Side-chain substitutions in a minibinder against a Paenibacillus stress protein

The target was a stress protein from Paenibacillus, possibly a single domain of it.

Target sequence: MYEHLVLLKVKDSFTAEQREETVKKALAFKEEVPGILGISAGVIETENPQHKQGFALALRLTFEDKQACLHYDAHPAHQAFLKEVGPYIEEIIIADYPF

Starting binder sequence: HELLKLTEEEYEELVKDLKEFGFFGSLQKGDYVLSIMKRGNRYAVKVYRFDEETGYYYLIGEDYNVKTIEEAVDRAVELVNEAIAAQ

In silico complex, binder last:
Amino acid sequence: MYEHLVLLKVKDSFTAEQREETVKKALAFKEEVPGILGISAGVIETENPQHKQGFALALRLTFEDKQACLHYDAHPAHQAFLKEVGPYIEEIIIADYPF
Amino acid sequence: HELLKLTEEEYEELVKDLKEFGFFGSLQKGDYVLSIMKRGNRYAVKVYRFDEETGYYYLIGEDYNVKTIEEAVDRAVELVNEAIAAQ
Repeated sequence: MYEHLVLLKVKDSFTAEQREETVKKALAFKEEVPGILGISAGVIETENPQHKQGFALALRLTFEDKQACLHYDAHPAHQAFLKEVGPYIEEIIIADYPF
Repeated sequence: HELLKLTEEEYEELVKDLKEFGFFGSLQKGDYVLSIMKRGNRYAVKVYRFDEETGYYYLIGEDYNVKTIEEAVDRAVELVNEAIAAQ
């Protein structure tokens, strides 16, 4: 199995409503992209600012294998998502690991 | 096999995505996906090929240390063509 973790720091202009919609679009990847075993996504509620570091959204995708993750990277649904959210992204942290 | 070439419109659209939005630009041409992401003061370039037999995209080239937008677009085309030449 292969894990894909994402933290997004977004501009203040990206509203709470847009953040919730982004979460819904991410959760829909489960139905659109083959090889996703599980997904979770949410607006970050960490209270301690030193722990949160200004990050607003988290995504976790579990793939069958690394190739399923690479396919997701190139998949039209994911590319469209990045084009839509990309203008609002200030920072991104990605952790990819096999397990 | 035929080398990948971008039209002026395709090149300009990819450059515009990166200049105006600053984070991400991508283009699909035939079976290829060219993906460019800004990382600090550099650009990460990844290129993929769709395989009709498996139904999957496969990573065929990457470069994480490209300095400019125009170089990143040129690098993406170069990486695809290097992969074609290696077949």

All structures and effects on binding described here came from computational prediction, and none from laboratory measurement.

The first round made F24L in the binder's first strand, where the phenylalanine had packed against Q79, L82 and K83 on a target helix. Predicted affinity diminished relative to the starting design, which remained the template, the best design so far. The leucine reached only L82. Elsewhere, binder V33 met target A74 and binder Y48 formed a hydrogen bond to target D73, but these gains apparently could not replace a broad ring spanning several side chains.

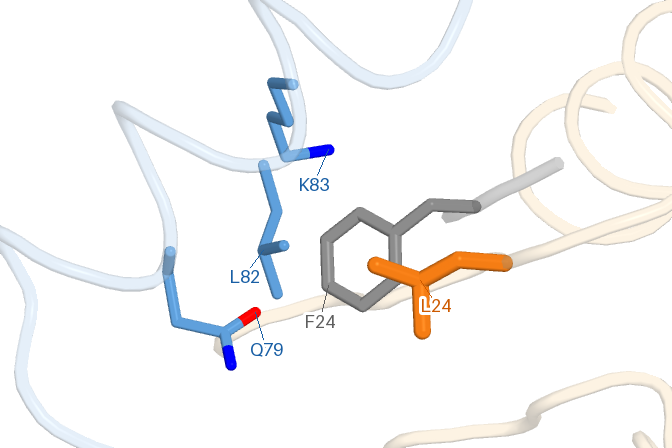
F24L with target Q79, L82 and K83, showing the old side chain in gray, the new one in orange and the target's residues in blue. Each close-up shows one of several predicted models, with close polar atoms joined by dashes; some don't hold up in repeat predictions, and the text doesn't count them.

Next came F23M, in a binder loop, where the ring had rested on the target's G86, I89 and I92. Swapped into the template, it left predicted binding about the same and was not kept. The methionine held only I89, and binder F24 lost touch with target K83. The thinner contacts do not explain the even result, though a flexible hydrophobic chain may be enough here.

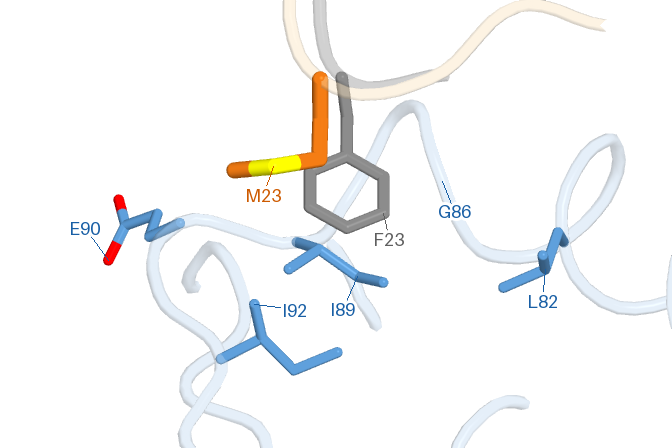
F23M with target L82, G86, I89, E90 and I92.

Y58D replaced a tyrosine in the binder's fourth strand that had packed on target Q67. The binder bearing it was predicted to stick less well than the template. The aspartate hydrogen-bonded to Q67 instead. An exposed hydrogen bond must compete with water, and this one was probably worth less than the tyrosine's fit.

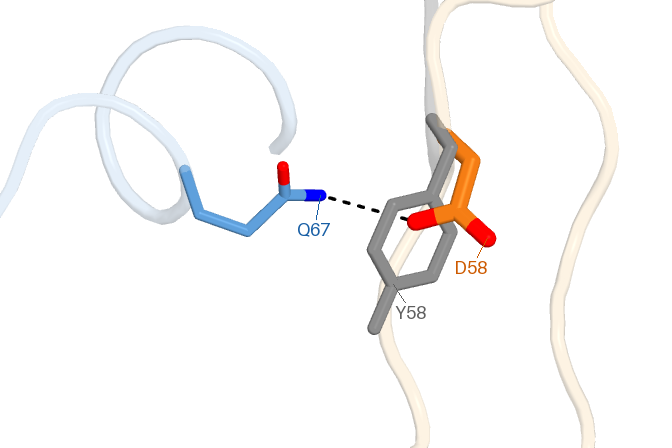
Y58D with target Q67.

Y48L changed the binder's third strand, where the tyrosine had lain against target D73 and A74. Predicted affinity fell far below the template's. The leucine kept A74 but lost D73, which suggested that a shorter, branched side chain could not cover this stretch of helix as a flat ring did.

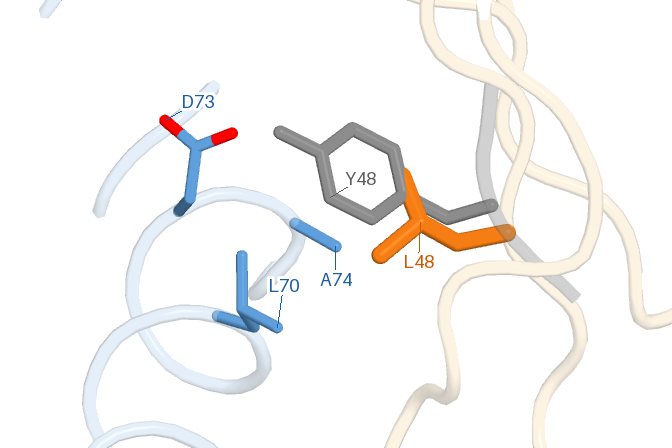
Y48L with target L70, D73 and A74.

G55L added a side chain in the binder's fourth strand, at a glycine that had only grazed target H71. The substitution made no real difference to modelled binding, and the template stood. The leucine was just as marginal to H71, although the hydrogen bond from binder Y48 to target D73 reappeared. Position 55 seemed to offer little target surface to bury.

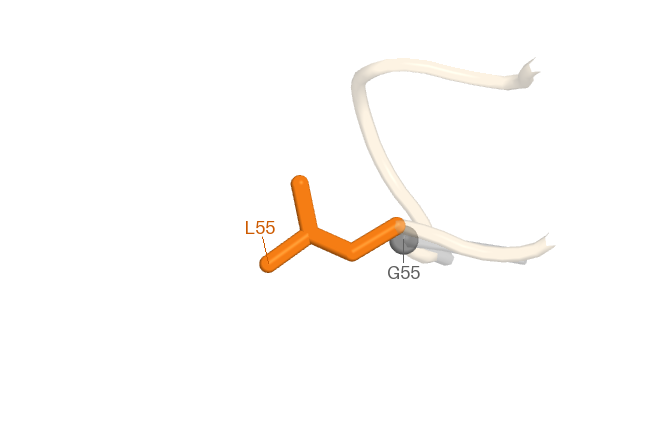
G55L, with no target residue close enough to be drawn.

Y48F removed the hydroxyl from the binder tyrosine that packed on target D73 and A74. This binder was predicted to hold the target better, and it became the template. The phenylalanine kept both contacts, so they alone did not explain the gain. Perhaps the ring supplied the useful packing, while the hydroxyl, only sometimes bonded to D73, cost more to strip of water than it returned.

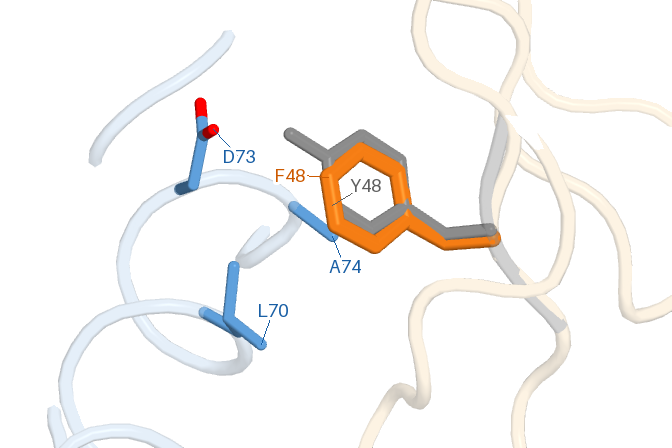
Y48F with target L70, D73 and A74.

L59E put a charge in the binder's fourth strand, where the leucine had packed on target L70. Computed affinity dropped sharply from that of the template. The glutamate hardly reached L70. The likely cost was the loss of a hydrophobic pairing, compounded by placing a carboxylate beside a nonpolar side chain.

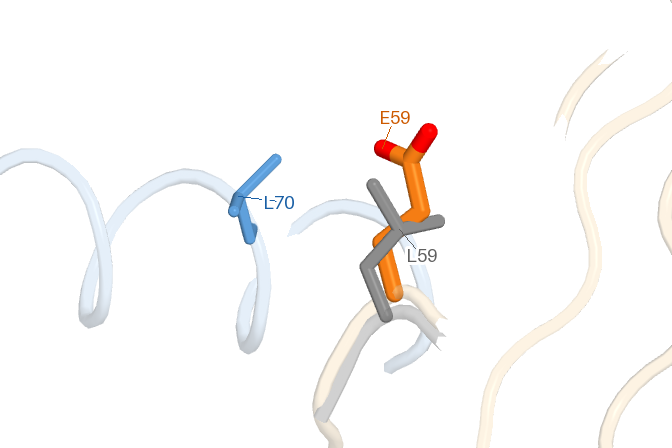
L59E with target L70.

D17E lengthened an acidic residue in the binder's first helix, which had only brushed target K83. Placed in the template, it boosted predicted binding and was carried forward alongside Y48F. The glutamate packed against K83 and formed a salt bridge with it. Since the charge was unchanged, the benefit probably came from reach, with one extra methylene bringing the carboxylate to the lysine.

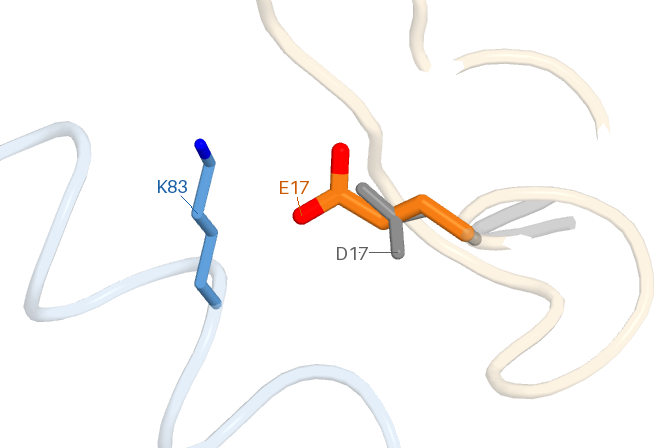
D17E with target K83.

K46F, in the binder's third strand, replaced a lysine that had formed a salt bridge with target D73. The resulting binder was expected to stick far less well than the template. The phenylalanine found no stable contact with the target. A ring cannot supply a positive charge, and D73 was presumably left at the interface without its partner.

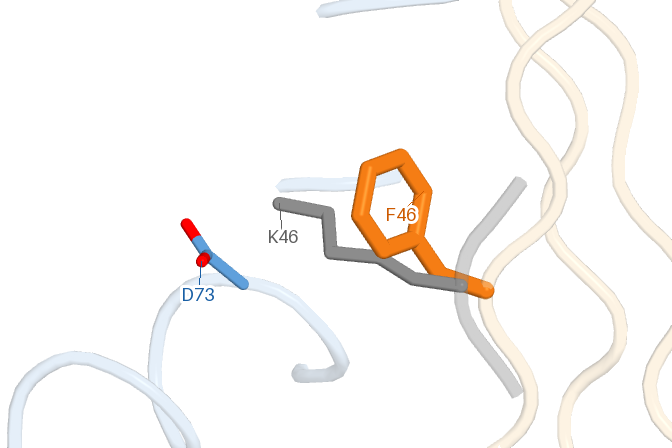
K46F with target D73.

Y58W enlarged the binder's aromatic residue that lay on target Q67. Modelled affinity diminished against the template. The tryptophan still packed on Q67 and gained nothing else, so the contacts gave no clear reason. With aspartate also poorer, the position seemed to suit tyrosine's particular size and shape.

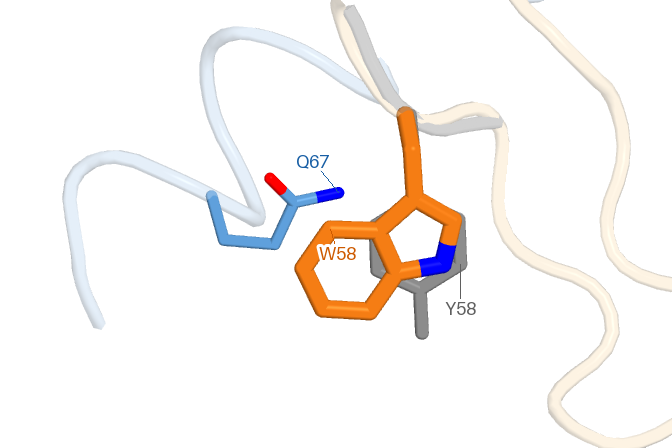
Y58W with target Q67.

S26W altered the binder's first strand. In the current template, the serine hydrogen-bonded to target Q79 and K83 and also made a backbone hydrogen bond with K83. Introducing tryptophan severely impaired predicted binding. It packed on Q79 and bonded to the backbone of target A74, but the serine's bonds were gone. Binder F48 gained target L70, while binder E17 stopped packing on K83 and binder F23 left target I92. The bulky ring probably disturbed a closely fitted polar site and shifted its neighbours.

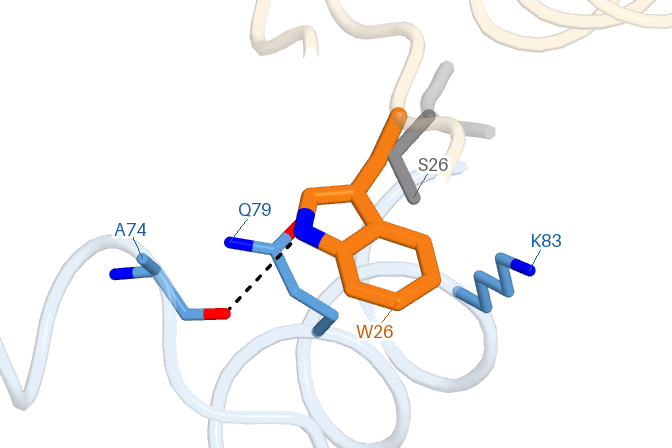
S26W with target A74, Q79 and K83.

F48V shrank the binder's ring that covered target D73 and A74. The binder carrying valine was predicted to stick much more weakly than the template. Valine touched only A74. In addition, binder S26 lost its backbone bond with target K83, and binder Y57 came off target H75 and P76. Together with the leucine result, this suggested that position 48 needed an aromatic ring, which may also help seat the surrounding sheet.

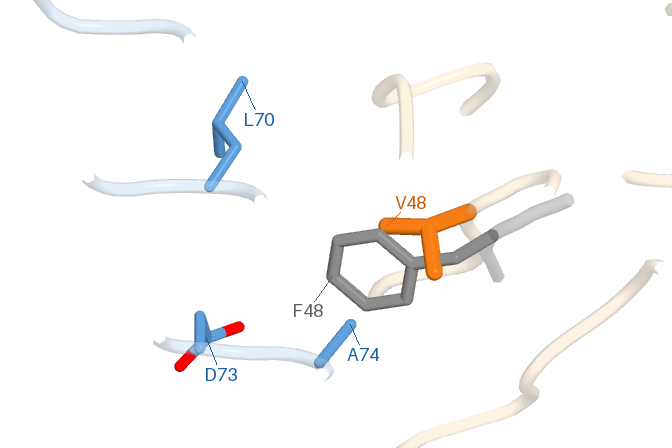
F48V with target L70, D73 and A74.

S26D introduced an acid at the binder serine that bonded to target Q79 and K83. Predicted affinity was greatly diminished relative to the template. The aspartate formed a salt bridge with K83, and binder Y56 picked up target Q67, but the original hydrogen bonds disappeared. As with tryptophan, new contacts apparently could not replace those of a small, neutral hydroxyl. K83 also already had an acidic partner in binder E17.

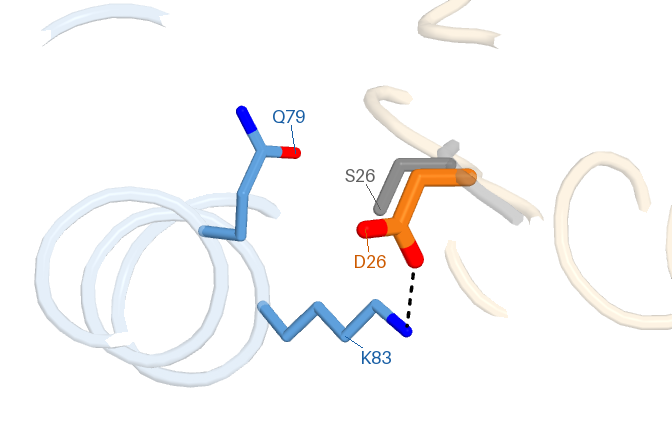
S26D with target Q79 and K83.

F24E placed a charge where the binder's phenylalanine spanned target Q79, L82 and K83. In the template, this substitution badly weakened computed binding. The glutamate touched only L82, with no salt bridge to K83, and binder E17 lost its packing on that lysine. An unpaired charge against a leucine would explain why this fared worse than F24L had.

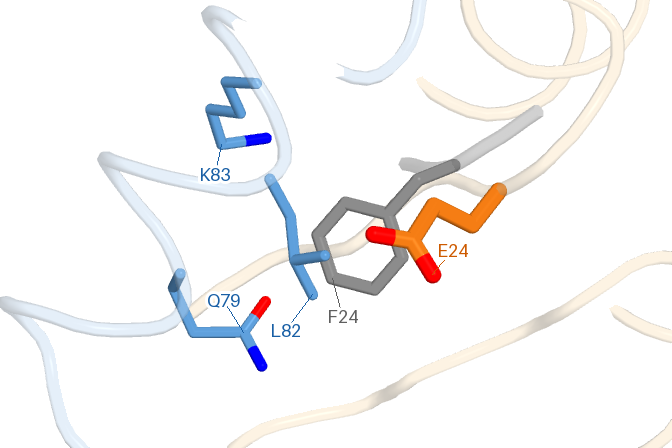
F24E with target Q79, L82 and K83.

R39K exchanged basic residues in the binder's second strand, where the arginine had made only glancing contact with target I92. This binder was expected to stick about as well as the template, which was left unchanged. The lysine had no lasting target contact, so the arginine's light touch had probably contributed little.

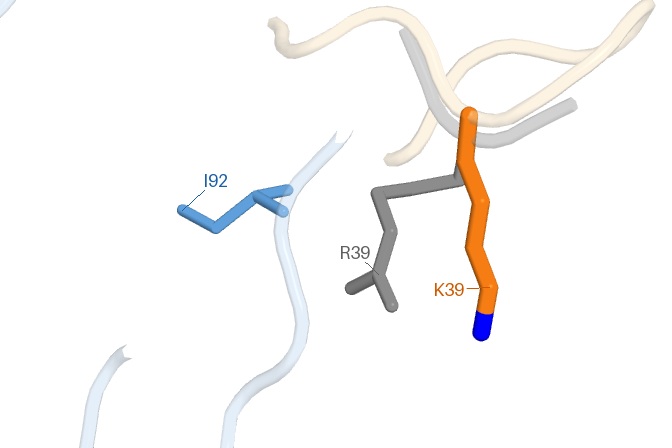
R39K with target I92.

F21N replaced a phenylalanine in the binder's first helix that had packed on target P87. Predicted affinity improved, and this design, which also carried D17E and Y48F, became the template. The asparagine kept P87, added packing on target G86 and hydrogen-bonded to the backbone of target K83. Carbonyls near the end of a helix often lack partners, and a compact amide could plausibly serve one while sitting closer to the glycine than the ring had.

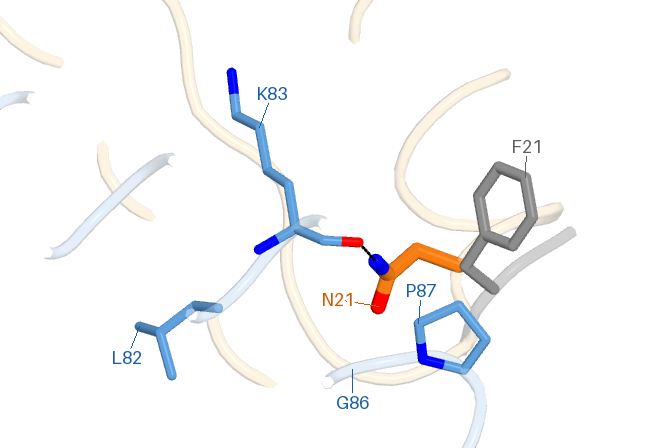
F21N with target L82, K83, G86 and P87.

Y57F took the hydroxyl from a tyrosine in the binder's fourth strand, which had made backbone hydrogen bonds with target Q67 and H71 and packed on H71, A74, H75 and P76. The exchange did not appreciably alter predicted binding and was not adopted. Phenylalanine preserved all of these contacts, implying that the ring and main chain did the work.

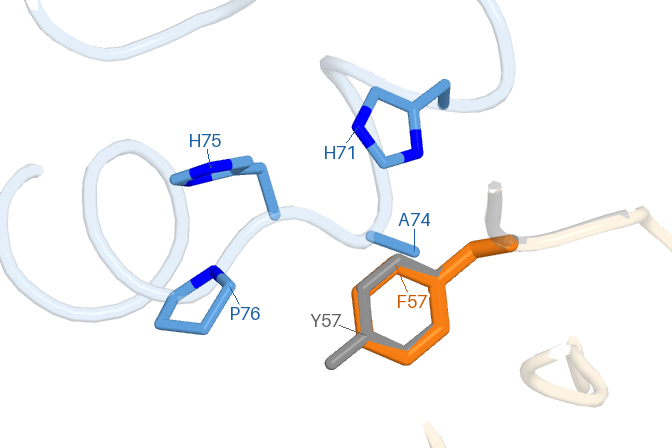
Y57F with target H71, A74, H75 and P76.

G55N put a polar side chain at the binder glycine that skimmed target H71. The binder bearing it was modelled to stick about as well as the template, so the glycine stayed. The asparagine remained at the fringe of H71, while binder Y56 gained packing on target Q67. With leucine equally neutral, this position appeared to lie outside the working interface.

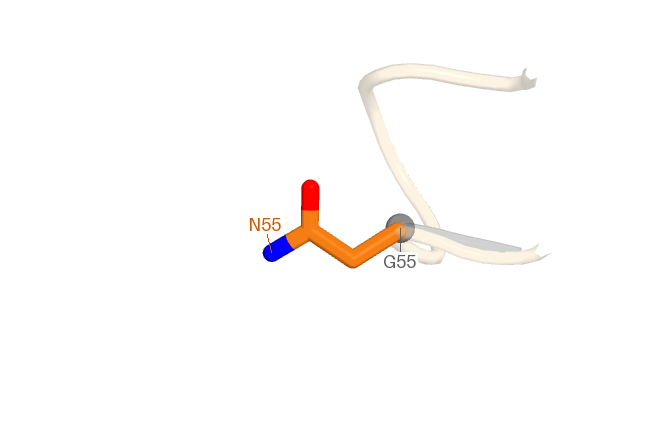
G55N, with no target residue close enough to be drawn.

F24N substituted a small amide for the binder's ring on target Q79, L82 and K83. Predicted affinity diminished, and the template was retained. The asparagine held only L82. Binder E17 lost its packing on K83, binder N21 lost its bond to that residue's backbone, and binder R39, which packed on target I92 in this template, moved off it. Every replacement at position 24 had kept only L82, suggesting that the ring's breadth mattered and perhaps steadied nearby contacts.

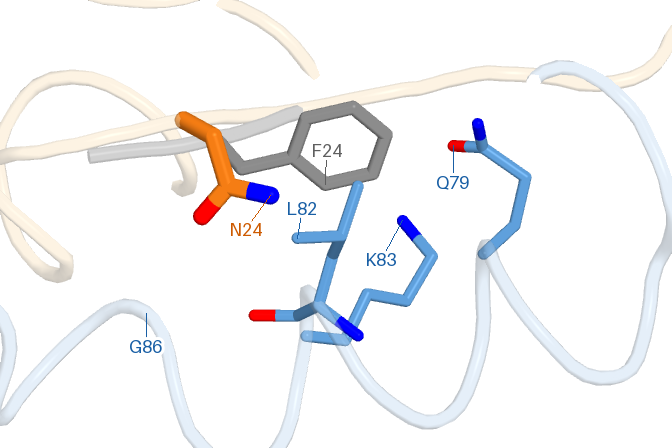
F24N with target Q79, L82, K83 and G86.

The best design overall was D17E/F21N/Y48F. It was predicted to bind far better than the starting design, and its interface was modelled with confidence.

Final binder sequence: HELLKLTEEEYEELVKELKENGFFGSLQKGDYVLSIMKRGNRYAVKVFRFDEETGYYYLIGEDYNVKTIEEAVDRAVELVNEAIAAQ

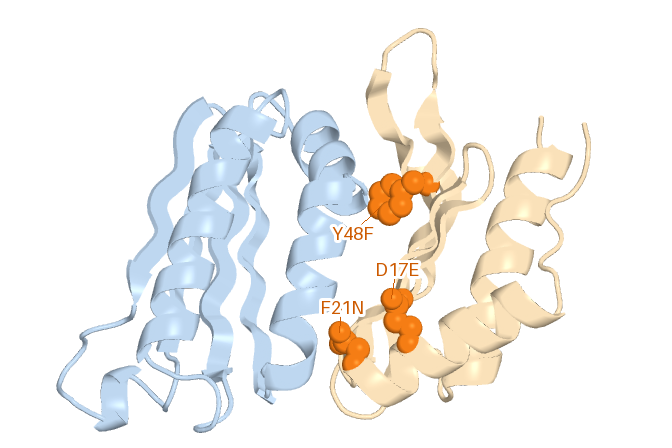
The whole final complex, with the target in pale blue, the binder in pale orange and the side chains that differ from the start as orange spheres.

Against this largely helical target surface, the predictions favor flat rings and a few well-placed polar groups. Phenylalanine was preferred at binder position 24, across target Q79, L82 and K83, and at binder position 48, over target D73 and A74. They also favor a hydrophobic leucine at 59 against target L70, tyrosine at 58 against target Q67, and either tyrosine or phenylalanine at 57 along target H71, A74, H75 and P76.

Among the binder's polar residues, the predictions favor lysine at 46 to pair with target D73, and a cluster around target K83: a glutamate at 17 long enough for a salt bridge, an asparagine at 21 to meet the backbone, and a small serine at 26 that also bonds to target Q79. Binder positions 23, 39 and 55 tolerated the substitutions tried, with no predicted gain.

The changes to avoid, on these predictions, are smaller nonaromatic side chains at binder positions 24 and 48, acids at 24, 26, 58 or 59, tryptophan at 26 or 58, and loss of the positive charge at 46. A new hydrogen bond or salt bridge was no guarantee of better predicted binding, and it accompanied a gain only where the position's existing contacts were preserved.